Designing a Minibinder for an OmpR/PhoB-Type Domain

The target is an OmpR/PhoB-type domain-containing protein from Eubacteriales.

Target sequence: MFDINMDKVYVKTFGGFDLYYRGELIYFSSSKAKELLAVLVDWRGKAVTLAHLAGVLSEGERDEAAAKQAVHLAWHRLKQTLKKYGIEKIVIKGRGTYAVNKEQIVCDSYDMVRQVEGASNYFAGEYMPEYSWAEVTLSSLMRDYFEEEF

Starting binder: SEFEMQLELREVGKEVRSAIRRFRRKLRRLKSRPDVDEEEIKKLIEDFIKKLDKVQEEVQEIYEKYAEADEQ

All structures here, and all verdicts on binding, are computed rather than measured.

Trial 1 changes the binder's L to K at position 7 and K to R at position 42. Is this variant worth pursuing for binding?

Prediction: Yes, it binds better, and becomes the template, the best design so far. In the binder's first helix, L7 only grazes target G55 and S58, whereas K7 hydrogen-bonds to the backbone of target E61. In the second helix, R42 brushes target F150, where K42 has no lasting contact. Binder R10 also settles against target E59. Lysine's long, polar reach plausibly suits this acidic loop, though the edits share the credit.

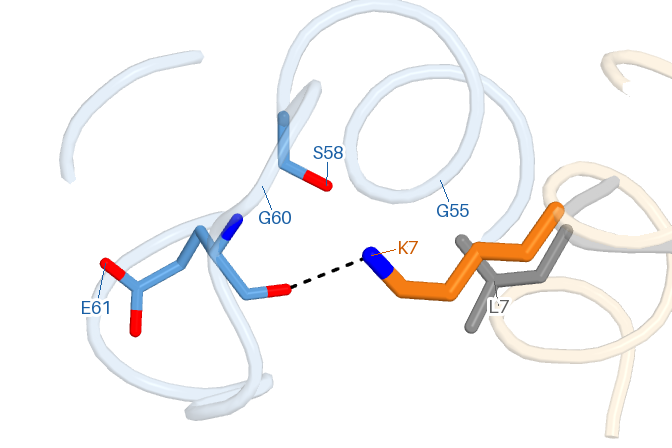
L to K at position 7 near target G55, S58, G60 and E61, with the old side chain gray, the new one orange and target residues blue. Only one of the repeated predictions is pictured each time, with dashes for its possible hydrogen bonds; the description keeps to bonds found in a majority of the models.

Trial 2 changes R to Y at position 42 and I to Y at position 45. Is this an upgrade or a downgrade?

Prediction: A downgrade, so the template stays. Y42 loses the light touch on target F150. Y45 lies against target F146 and F150, as I45 does, and adds a hydrogen bond to the F146 backbone. The contacts do not readily explain the decline.

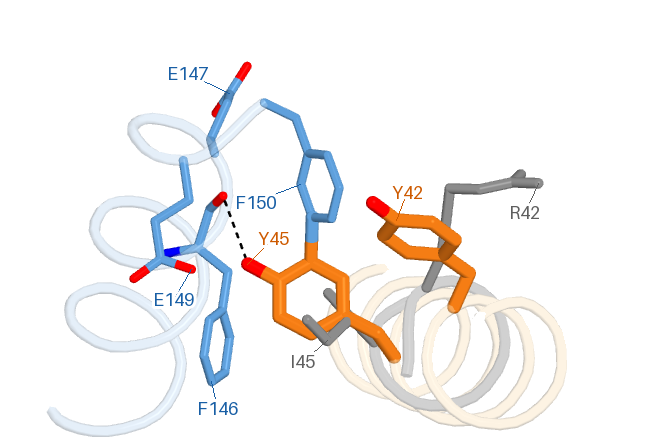
I to Y at position 45 and R to Y at position 42, with target F146, E147, E149 and F150.

Trial 3 changes V to A at position 16. Would you say this improves on the template?

Prediction: No, it is roughly equal, and V16 is kept. Valine rests against target E135 and S139 from the first helix, while alanine reaches only E135. Valine's contact with S139 apparently contributes little.

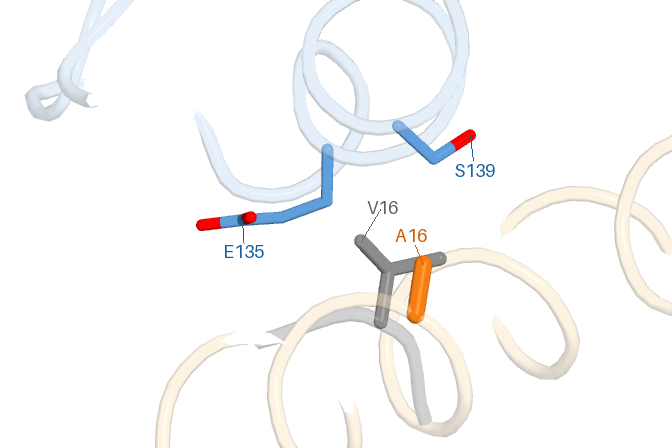
V to A at position 16, with target E135 and S139.

Trial 4 changes L to K at position 9 and Q to L at position 56. How does the binder now compare with the template?

Prediction: It binds worse, and both edits are dropped. K9 presses on target V136, which L9 only skims. Q56 lightly touches target R143, and L56 extends that faint contact to V136, S139 and S140. A charge beside valine, or a greasy side chain beside serines, could be a poor match.

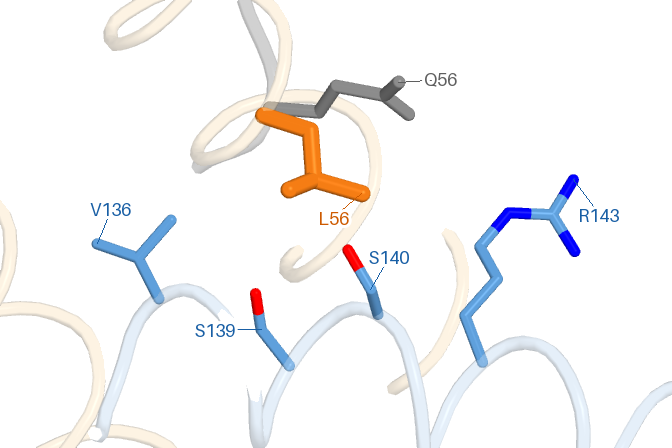
Q to L at position 56, with target V136, S139, S140 and R143.

Trial 5 changes F to I at position 23. Does that make a better or a worse binder?

Prediction: A far worse binder, so F23 stays. In the template, this first-helix ring lies against target F146. The variant cannot be placed reliably on the target, so its contacts are unknown, but a smaller aliphatic side chain probably cannot replace the aromatic pairing.

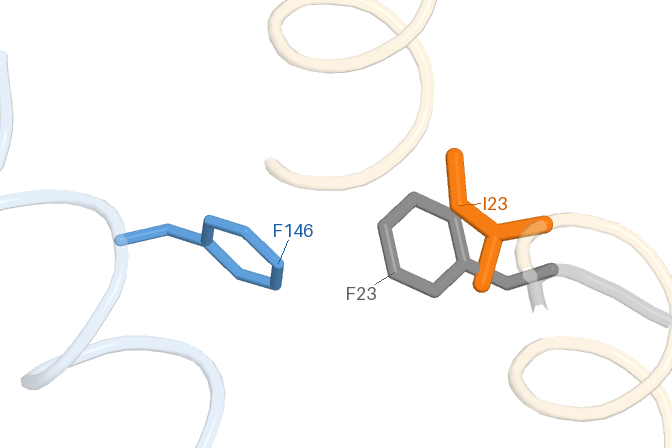
F to I at position 23, with target F146.

Trial 6 changes R to I at position 24. Is this variant worth pursuing?

Prediction: No, it binds worse, and R24 is retained. Arginine reaches from the first helix to hydrogen-bond with the backbone of G125, in a target loop. Isoleucine is shorter, has no side-chain donor and makes no stable contact, which likely explains the loss.

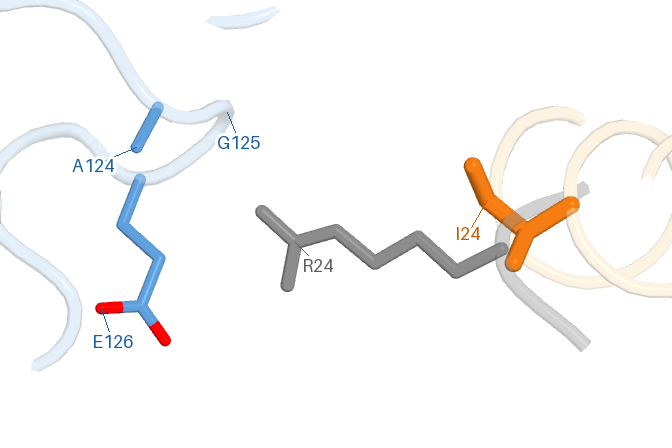
R to I at position 24, with target A124, G125 and E126.

Trial 7 changes Q to H at position 6 and D to W at position 53. Is this an upgrade or a downgrade?

Prediction: A downgrade, and neither edit is kept. H6 still sits against target H52, G55 and V56 but lacks glutamine's hydrogen bond to H52. W53 trades a salt bridge with target R143 for packing against R143 and E147 and a hydrogen bond to E147. Binder R10 also loses its bond to the target's G55 backbone. With so much shifting, no single cause stands out.

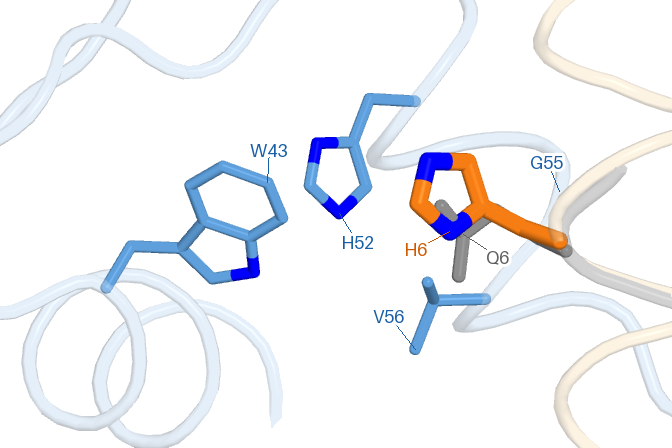
Q to H at position 6, with target W43, H52, G55 and V56.

Trial 8 changes V to T at position 12 and R to K at position 24. Would you expect an improvement on the template?

Prediction: No, a step backward, leaving the template unchanged. T12 gives up valine's faint contact with target V136. K24 keeps the positive charge but only brushes target G125 and E126, without the backbone hydrogen bond. Together with trial 6, this suggests that arginine's reach and bonding geometry matter, although T12 may contribute.

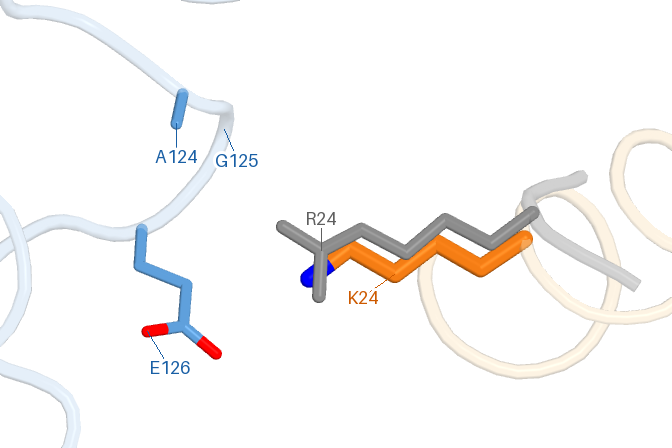
R to K at position 24, with target A124, G125 and E126.

Trial 9 changes F to L at position 23. How does this binder compare with the template?

Prediction: It binds worse, and F23 again stays. The drop is smaller than with isoleucine, but this variant's placement is also uncertain. Hydrophobicity alone seems insufficient opposite target F146, where a flat ring offers a broader surface.

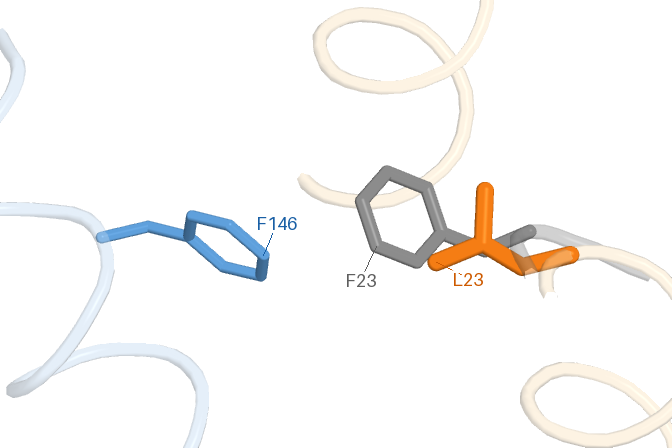
F to L at position 23, with target F146.

Trial 10 changes I to V at position 20 and D to E at position 53. Could you judge whether this makes a better or a worse binder?

Prediction: A worse binder, so both edits are set aside. I20 nestles against target L138 and M142, while the shorter V20 merely grazes L138. E53 keeps the salt bridge with target R143 and packs against it, but brings its negative charge close to target E147. Looser packing, repulsion or both could be responsible.

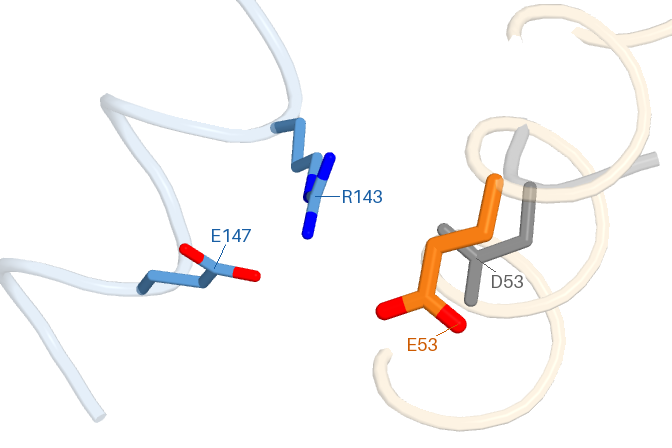
D to E at position 53, with target R143 and E147.

Trial 11 changes F to D at position 3 and D to Q at position 53. Is this variant worth pursuing?

Prediction: No, it binds worse, and the template holds. F3 covers target A54, G55, E64 and A67, whereas D3 only skims G60. Q53 swaps the salt bridge with target R143 for a light touch. The first helix's contacts also rearrange: binder E2 leaves target T49 to hydrogen-bond with H52, binder Q6 stops packing against H52, and binder R10 gains a salt bridge with target E59. Losing the ring may unseat this end, though that edit is not tested alone.

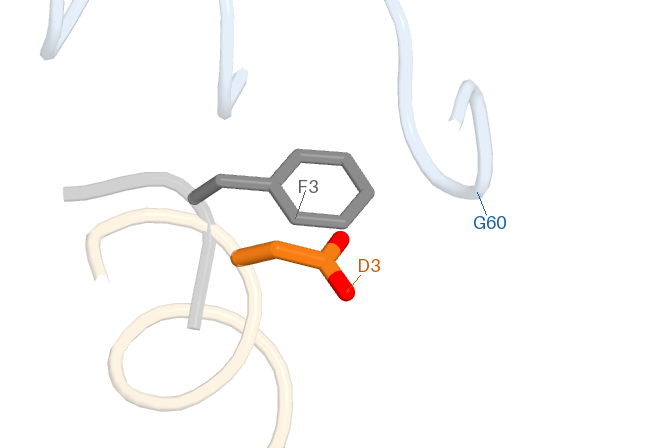
F to D at position 3, with target G60 and the old binder laid onto the new pose.

Trial 12 changes E to D at position 2 and D to N at position 53. Is this an upgrade or a downgrade?

Prediction: An upgrade, and it becomes the template. The shorter D2 no longer packs against target T49 but keeps the hydrogen bond to it, and still rests on A51 and H52. N53 gives up the salt bridge and only brushes target R143 and E147, so that bridge appears dispensable. A small neutral side chain may sit comfortably between opposite charges, but the contacts do not clearly explain the gain or assign it to either edit.

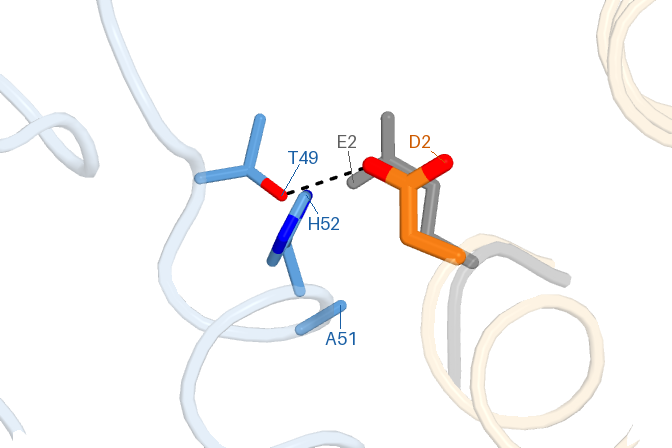
E to D at position 2, with target T49, A51 and H52.

Trial 13 changes F to E at position 48. Would you call this an improvement on the template?

Prediction: No, a large step backward, so F48 remains. From the second helix, its ring lies against target M142 and F146, while E48 hardly reaches F146. Binder R17, F23 and Q56 pick up contacts with target S132, M142 and S140 respectively, without compensating. Putting a charge in place of a ring on this hydrophobic patch is probably costly.

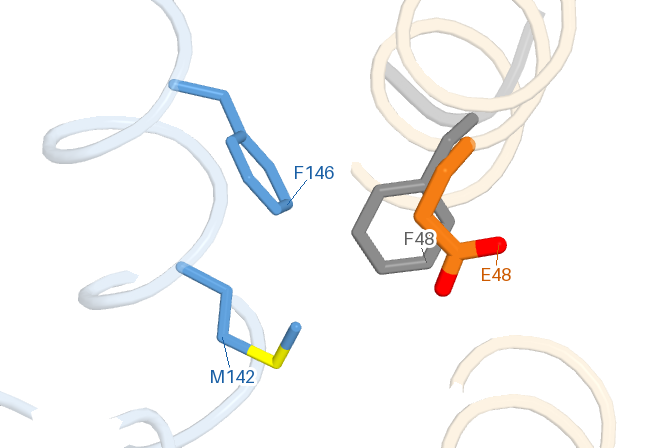
F to E at position 48, with target M142 and F146.

Trial 14 changes V to I at position 16. How does the binder now compare with the template?

Prediction: It binds better, and takes over as the template. I16 keeps the contacts with target E135 and S139 and adds V136, while binder Q56 gains a hydrogen bond to the V136 backbone. Since alanine and valine fare alike here, the benefit seems to come from being long enough to reach that hydrophobic neighbor.

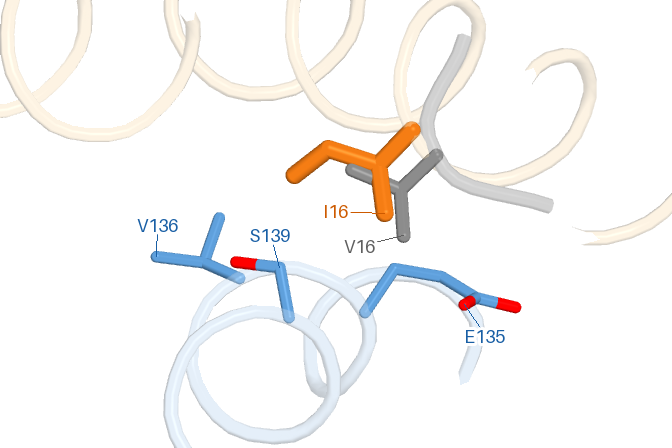
V to I at position 16, with target E135, V136 and S139.

Trial 15 changes G to A at position 13. Does that make a better or a worse binder?

Prediction: A better binder, and the edit is carried forward. G13 just touches target E135, and A13 lightly meets S132 and V136 as well. The methyl group may fill a small gap, and because alanine favors helices more than glycine does, it may also steady the first helix.

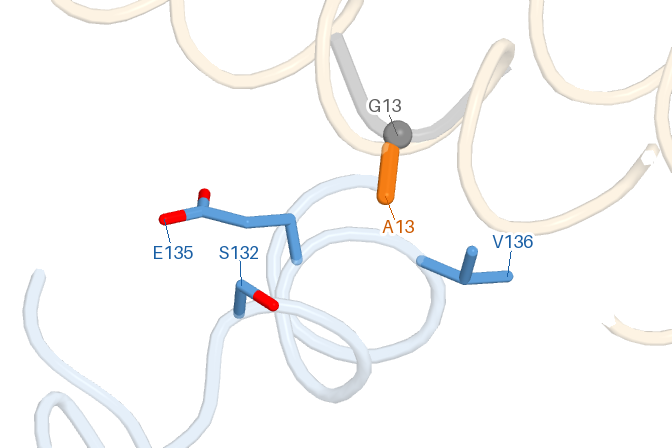
G to A at position 13, with target S132, E135 and V136.

Trial 16 changes Q to A at position 6 and D to E at position 35. Is this variant worth pursuing?

Prediction: Not for binding, which is about unchanged, so the template stays. A6 keeps contact with target G55 but loses V56 and H52, including the hydrogen bond. Position 35, in the binder's loop, has no lasting target contact either way. Binder R10 loses its bond to the target's V56 backbone, while binder M5 comes to rest on target H52, perhaps offsetting the losses.

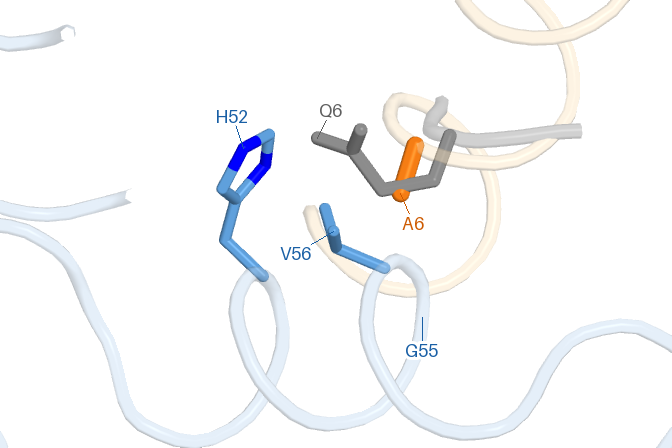
Q to A at position 6, with target H52, G55 and V56.

The best design overall comes from trial 15 and carries the new residues D2, K7, A13, I16, R42 and N53. It is predicted to bind far better than the start, with a confidently modelled interface.

Final binder: SDFEMQKELREVAKEIRSAIRRFRRKLRRLKSRPDVDEEEIRKLIEDFIKKLNKVQEEVQEIYEKYAEADEQ

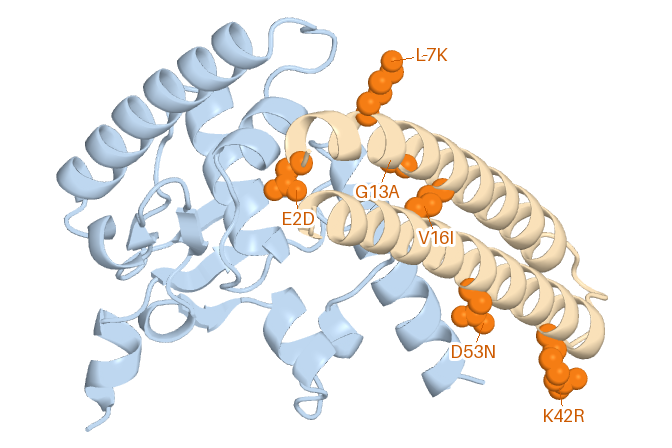
The final complex, with the target pale blue, the binder pale orange and side chains that differ from the start as orange spheres.

So what does this target want from a binder? Above all, the predictions favor hydrophobic cover for target L138, M142, F146 and F150, supplied by binder I20, F23, I45, F48, I49 and L52, with the clearest case for rings at 23 and 48. Along the same target helix, they favor isoleucine at binder position 16 and alanine at 13. In the final model, the binder's neutral, polar N53 hydrogen-bonds to target R143, and its Q56 to S139, S140 and the V136 backbone.

Elsewhere, the predictions favor binder R24 reaching the target's G125 backbone. With less certainty, because these edits come in pairs, they favor binder F3 against target A54 and G55, D2 beside T49, and K7 near the acidic loop. Binder Q6 makes contacts but seems replaceable.

The predictions argue against aliphatic residues at binder position 23, a negative charge at 48 and replacing R24. More tentatively, they discourage shortening I20, putting an acid at 3, and placing a long acid near target E147.